Client: The target is an HI0074 family nucleotidyltransferase substrate-binding subunit from Rickettsieae, possibly just one domain of it.

Target sequence: MKDPKIELGFLKLSRALISLEDIAFKPQQEDRSNIDASIQRFEFTIELFWKLLRVILESKGVAVQYPKDVLREAFKGHLIDHEQEWLKMLLDRNVTSHTYDEQLADRIYNNIKSYIPILRSTFDRLNFIKDSII

Starting 92-residue minibinder: SDDEVDNSPEARAALEAMIEAALNGDTEAKASAARRYLRATGRTRLSPESAAKVVRSVPRSYRGTVAASLYKLLKKTRNGEEFKRAFVEVLQ

Predicted starting complex, target first:
């Protein structure tokens, strides 16, 4: 089971998730620049994540195009848990594309910190079982 | 028997610390807690079955990261492939 698209997707997502974890959980000194970097890396991580799920679903004969549909099919197929949390992540990703407000950015940054454990455990599970699900 | 989940205070505390570190996104604390867990259980001869039971015992949302954290250390052992298979089965 060596689909090059899926293997590349896991590699890219692994690097993106590490990068997000590195910036979001740095020791808190007074540096607001972590907020902007965390939001940007979150957006990229979410994009890589749902695209990886889409490619996995395609390998199983499930063709879906839009991120919400991908997440719903991934939940039905037991690739992810916490469907509602994943939908919240998509909403926050969409809002951050238009974020000009420091209070909104602060709220989304705090949400991102609560999402990272879900992202990490989901990635770790999928990566661990990838040979048996593809 | 050594196949049962280790309930020592040290092993339980380390497992809880691993979950808490995962919740806080603290990668180094998670790795440290995984090392503590294996030290606390290593003298009781942690089997692949027992390790899988431990992973099953954590809340579902943390099983992936707990399994991955333990496997980073267990893959180097003679039974590494057996641990991997046991964790794959629990995580499916």
């Amino acid at each position: 089971m060596k689909d090059p698209k899926i293997e590349l997707g896991f590699l890219k997502l692994s690097r993106a998730l590490i990068s997000l974890e590195d910036i979001a959980f740095k020791p808190q000194q007074e540096d607001r620049s972590n907020i902007d970097a965390s939001i940007q890396r979150f957006e990229f991580t979410i994009e890589l994540f749902w695209k990886l799920l889409r490619v996995i679903l395609e390998s199983k004969g499930v063709a879906v195009q839009y991120p919400k549909d991908v997440l719903r099919e991934a939940f039905k197929g037991h690739l992810i848990d916490h469907e509602q949390e994943w939908l919240k992540m998509l909403l926050d990703r969409n809002v951050t594309s238009h974020t000009y407000d420091e209070q909104l950015a602060d709220r989304i940054y705090n949400n991102i910190k609560s999402y990272i454990p879900i992202l990490r455990s989901t990635f770790d599970r999928l990566n661990f079982i990838k040979d048996s699900i593809i | 028997s050594d196949d049962e989940v280790d309930n020592s205070p040290e092993a339980r505390a380390a497992l809880e610390a691993m979950i808490e570190a995962a919740l806080n996104g603290d990668t180094e604390a998670k790795a440290s807690a995984a090392r503590r867990y294996l030290r606390a259980t290593g003298r009781t001869r942690l089997s692949p079955e027992s390790a899988a039971k431990v992973v099953r015992s954590v809340p579902r949302s943390y099983r992936g990261t707990v399994a991955a954290s333990l496997y980073k250390l267990l893959k180097k052992t003679r039974n590494g492939e057996e641990f991997k298979r046991a964790f794959v089965e629990v995580l499916q």

Where does the binder sit?

Consultant: Mainly along the target helix bearing S121, D124, R125, F128, I129 and S132, and against the loop with D81 and H82. Every structure and binding outcome here is computed, and none is measured.

Client: Each step alters the reference, meaning the best binder so far. In helix 5, L91 rests against target R125 and F128, with a backbone hydrogen bond to R125. Describe the change in predicted affinity from L91→N.

Consultant: Predicted affinity falls sharply, and the binder has no reliable placement. Short, polar asparagine probably cannot cover the target's aromatic ring as leucine does.

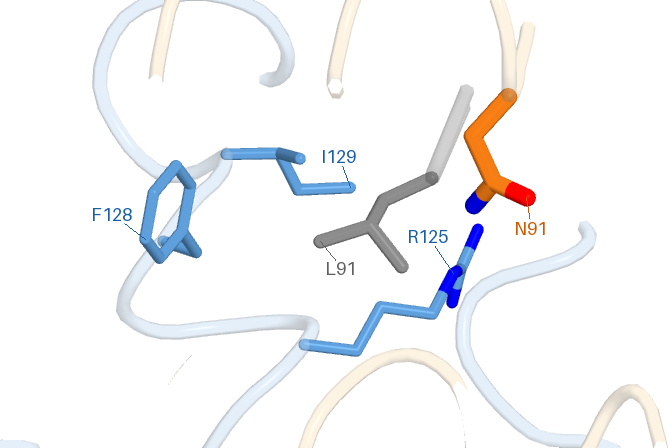
L91→N overlaid on the earlier pose, with the old side chain gray, the new one orange and target R125, F128 and I129 blue. In every panel, a dashed line is a polar contact in that particular model; some don't hold up in repeat predictions, and the text doesn't count them.

Client: K84, also in helix 5, lies against target F128. Which direction does predicted binding move with K84→M plus L91→M?

Consultant: Steeply downward, leaving the pose uncertain. Both methionines are hydrophobic, so greasiness alone seems insufficient here, though either could be responsible.

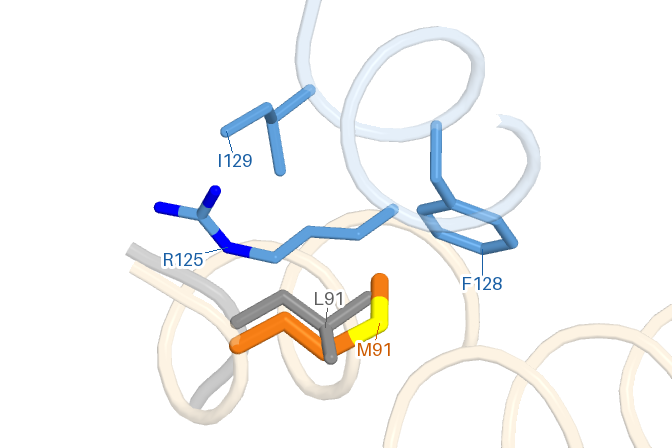
L91→M overlaid on the earlier pose beside target R125, F128 and I129.

Client: F87 is another helix 5 contact for target F128. Does F87→Y with L91→I reduce predicted affinity?

Consultant: Yes, greatly, and no dependable pose emerges. An added hydroxyl or a branch nearer the backbone might disturb a close fit.

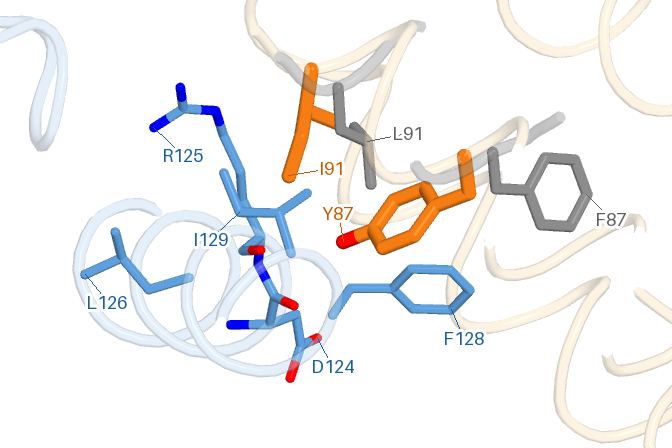
F87→Y and L91→I overlaid on the earlier pose near target R125, F128 and I129.

Client: Explain what F87→K with L91→F, at those same contacts, does to predicted binding.

Consultant: It impairs it severely, with no trustworthy placement. Lysine puts a charge beside target F128, and phenylalanine may be too bulky at 91; their effects cannot be separated.

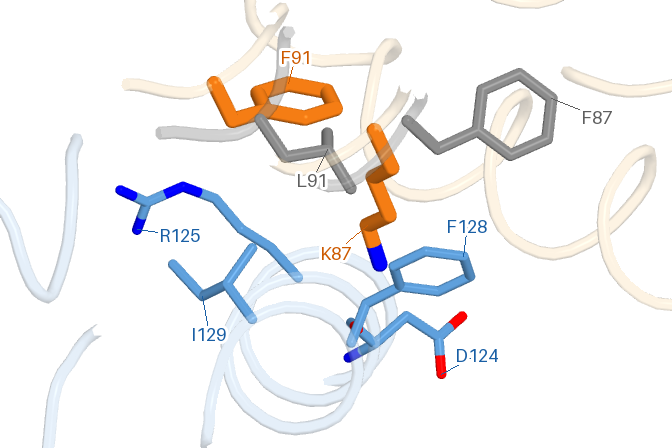
F87→K and L91→F overlaid on the earlier pose near target D124, R125 and F128.

Client: T65, in helix 4, contacts target S121, bonds to it through the backbone, and hydrogen bonds to target D124. Describe the predicted change from T65→G with L91→Q.

Consultant: Predicted affinity drops heavily, and the pose is unresolved. Glycine removes the hydroxyl and may loosen the helix, while glutamine makes a hydrophobic contact polar. Either could suffice.

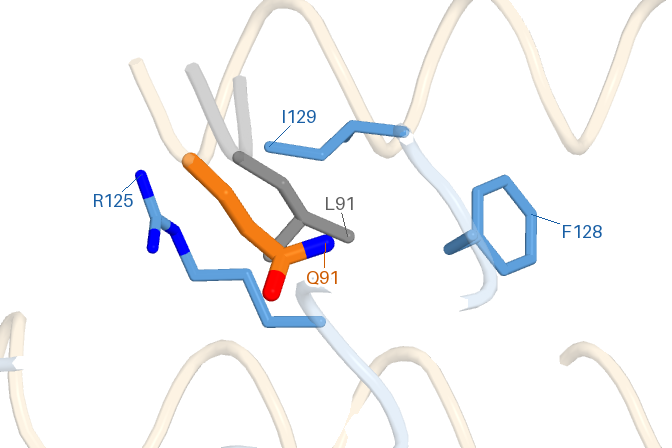
L91→Q overlaid on the earlier pose beside target R125, F128 and I129.

Client: Which way does predicted binding move with L91→T alone?

Consultant: Far downward, again without a credible pose. Threonine probably falls short of target F128. Every replacement at 91 accompanies a large loss, suggesting that leucine's shape matters, though only asparagine and threonine appear alone. The starting design remains the reference.

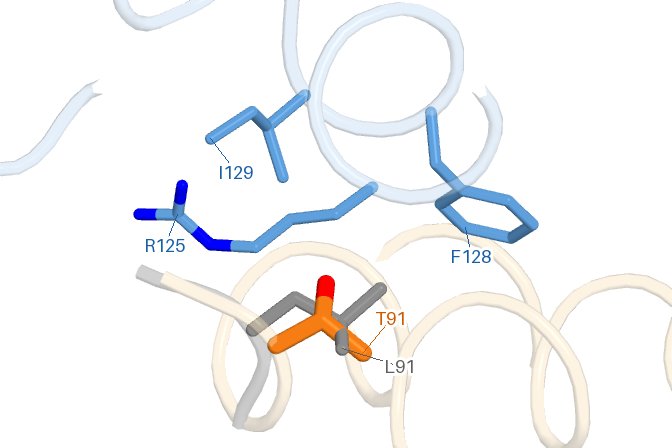
L91→T overlaid on the earlier pose beside target R125, F128 and I129.

Client: Q92, the binder's terminal residue, hydrogen bonds to target S132. Does Q92→L reduce predicted affinity?

Consultant: No, it raises it greatly. L92 nestles against target I129 and S132, while binder V88 loses contact with I129. Extending the hydrophobic cover seems worth more than a probably exposed hydrogen bond. This becomes the reference.

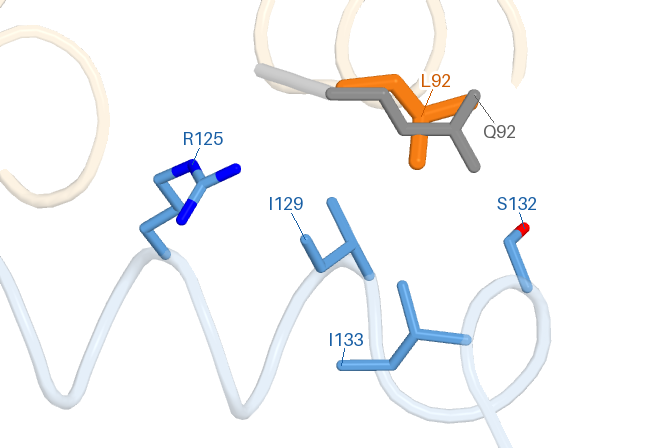
Q92→L beside target R125, I129, S132 and I133.

Client: A22, in helix 1, grazes target P117, and K30, in helix 2, sits near the like-charged target R120. Explain what A22→L with K30→Y does to predicted binding.

Consultant: It impairs it, so the reference stays. Neither new residue keeps a steady target contact. Binder S61 loses a hydrogen bond to target H82, and binder R60 approaches the like-charged target R125, although binder G64 and L91 gain contacts. Those shifts may outweigh any relief from repulsion.

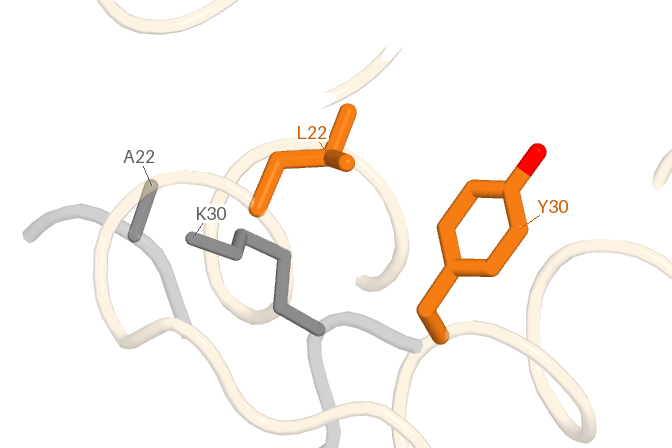
A22→L and K30→Y, with the earlier binder overlaid on the new pose and no target residue near enough to draw.

Client: T27, in helix 2, only brushes target E21, while V88, in helix 5, now leans on target F128. Describe the predicted change from T27→R with V88→T.

Consultant: Predicted affinity rises, and both carry forward. R27 lies against target I18 and forms salt bridges with E21 and D22, despite the nearby positive R120. T88 contacts target I129, and binder S61 stops resting on target H82. Reaching the acidic patch is a plausible reason, but neither substitution is isolated.

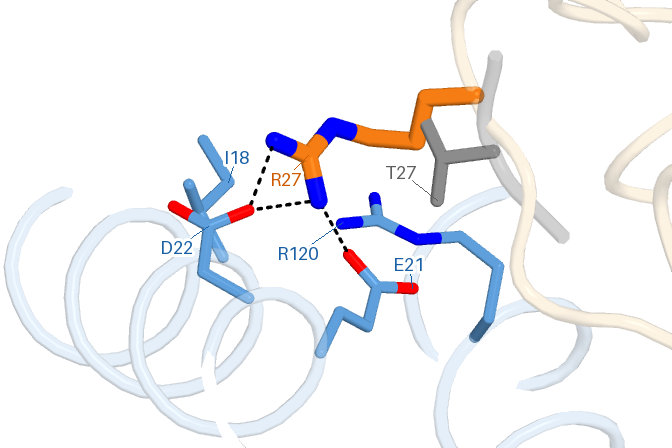
T27→R among target I18, E21, D22 and R120.

Client: G64, in helix 4, skims target S121, D124 and R125, and L92 sits against target I129. Which direction does predicted binding take with G64→H plus L92→F?

Consultant: Sharply downward, with no convincing pose. Glycine may allow a close approach between the helices that histidine blocks, or phenylalanine may fit poorly at 92.

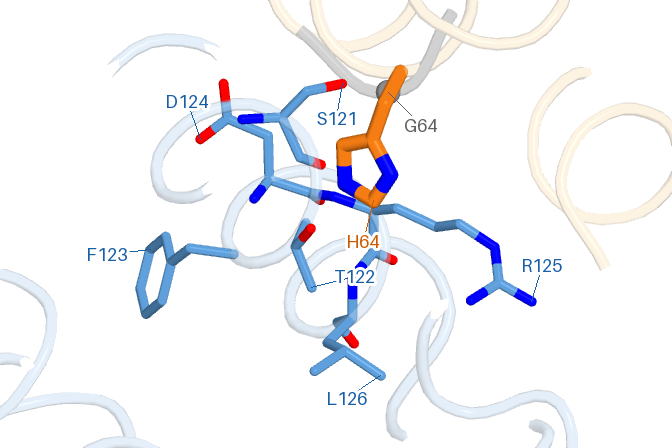
G64→H overlaid on the earlier pose near target S121, D124 and R125.

Client: Loop residue R60 lies against target D81 and forms a salt bridge with it. A67, in helix 4, is at the fringe of target F128. Does R60→M with A67→E reduce predicted affinity?

Consultant: Yes, severely, and the placement becomes unreliable. Methionine cannot keep the salt bridge, and glutamate brings charge toward an aromatic surface. Either may contribute.

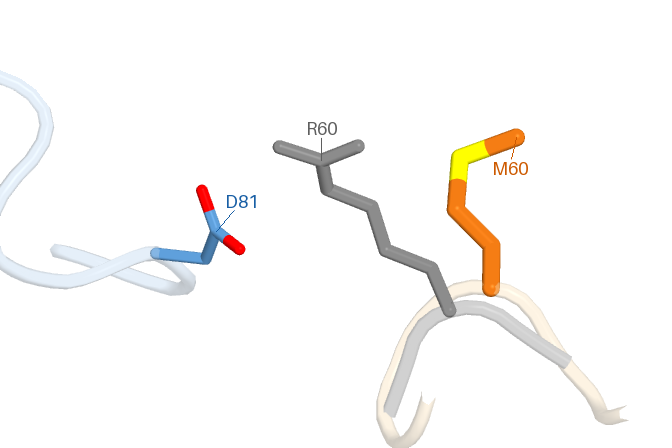
R60→M overlaid on the earlier pose beside target D81.

Client: T65 contacts target S121 and D124, hydrogen bonding to the latter, and T88 meets target I129. Explain what T65→P with T88→S does to predicted binding.

Consultant: It weakens it drastically, leaving no settled pose. Proline, like glycine earlier, lacks the hydroxyl and may distort helix 4. Serine also gives up a methyl group beside I129, so the cause is ambiguous.

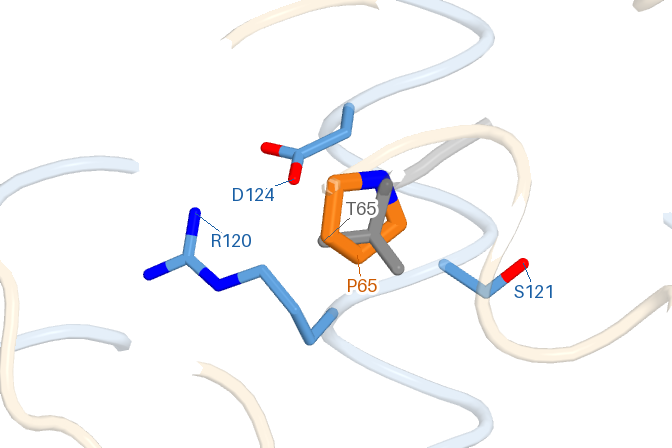
T65→P near target R120, S121 and D124.

Client: N24, in helix 1, makes glancing contact with target F25. Describe the predicted change from N24→S.

Consultant: Predicted affinity falls, and the reference stands. S24 still just brushes F25. Binder T65 stops resting on target S121, and binder R27 moves away from target R120. A subtle repositioning is possible, but the local contacts don't explain the loss.

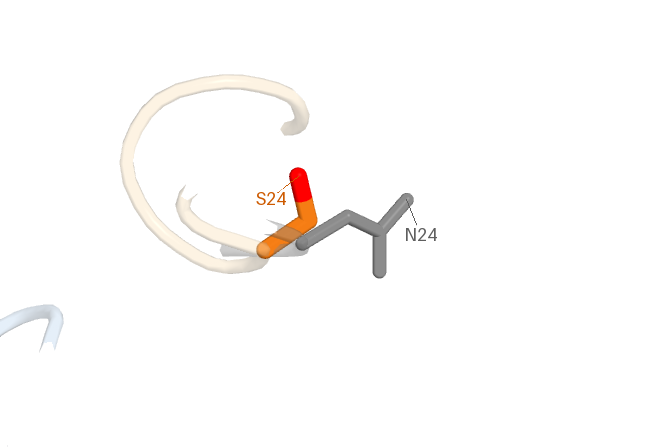
N24→S, with no target residue near enough to draw.

Client: L23, in helix 1, grazes target P117, and L73, in helix 4, has no steady target contact. Which direction does predicted binding move with L23→K plus L73→G?

Consultant: Upward, making this the reference. K23 still only grazes P117, and G73 makes no lasting contact, but binder K30 gains a salt bridge with target D124. The benefit may be indirect, through how the helices settle, and neither substitution can be credited alone.

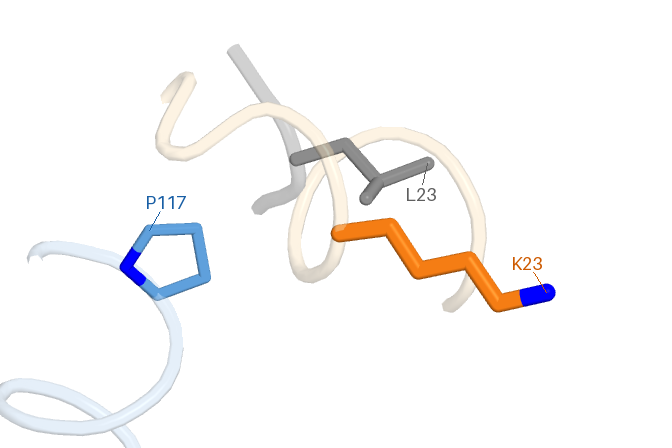
L23→K beside target P117.

Client: R43 and Y62 are both in loops. R43 has no steady target contact, and Y62 lightly touches target P117 and S121. Does R43→K with Y62→F reduce predicted affinity?

Consultant: No, it leaves it about as is, so neither is kept. K43 and F62 behave like their predecessors, though binder R27 no longer nestles against target E21. Preserving the charge and the ring probably changes little at these peripheral positions.

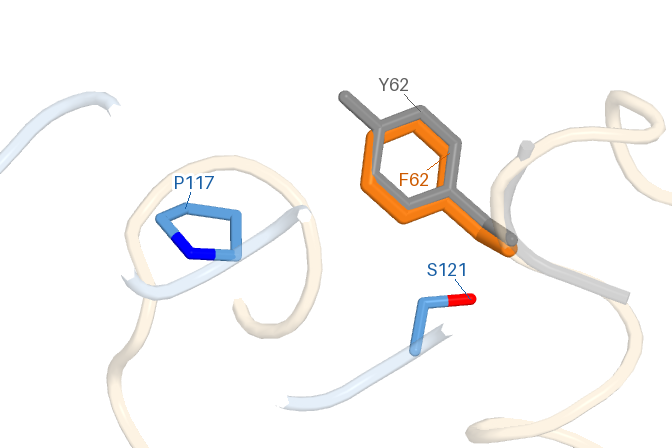
Y62→F beside target P117 and S121.

Client: Explain what Y62→F alone does to predicted binding.

Consultant: It leaves it essentially unchanged, and the reference holds. F62 keeps the same faint contacts with target P117 and S121, suggesting that the hydroxyl contributes little.

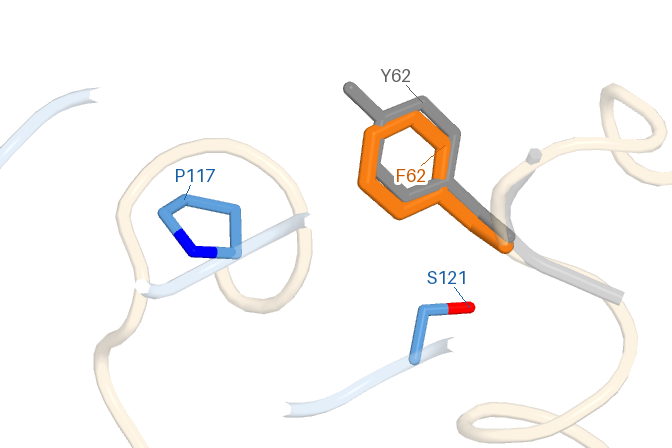
Y62→F on its own, near target P117 and S121.

Client: Which design comes out best overall?

Consultant: The one carrying L23→K, T27→R, L73→G, V88→T and Q92→L. It is predicted to bind far better than the start, with a confidently modelled interface.

Final sequence: SDDEVDNSPEARAALEAMIEAAKNGDREAKASAARRYLRATGRTRLSPESAAKVVRSVPRSYRGTVAASLYKGLKKTRNGEEFKRAFTEVLL

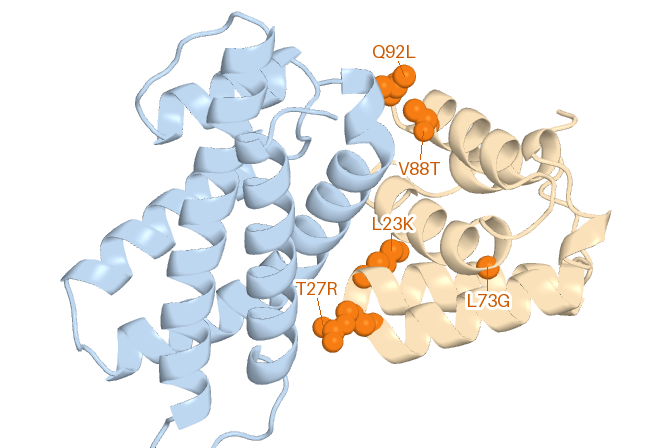
The whole final complex, with the target pale blue, the binder pale orange and side chains that differ from the start as orange spheres.

Client: What does this target want from a binder?

Consultant: The predictions favor close hydrophobic cover over target F128 and I129. Binder Y71, K84, F87 and L91 surround F128, while T88, L91 and L92 cover I129. Leucine at 91 and 92 has the clearest support.

Around that patch, they favor positive side chains facing target acids: binder R27 at E21 and D22, K30 at D124, and R60 at D81. They also favor small residues where the chains approach closely, with binder T65 and A68 against target D124, S61 hydrogen bonding to target H82 and S121, and glycine at 64. Most of this evidence comes from paired substitutions or modelled contacts, so it is less certain. Binder position 62 accepts either tyrosine or phenylalanine.

The predictions argue against short polar residues at binder position 91 and serine at 24. More tentatively, they discourage other hydrophobic shapes at 91, bulk at 64, glycine or proline at 65, and removing the positive charge at 30 or 60.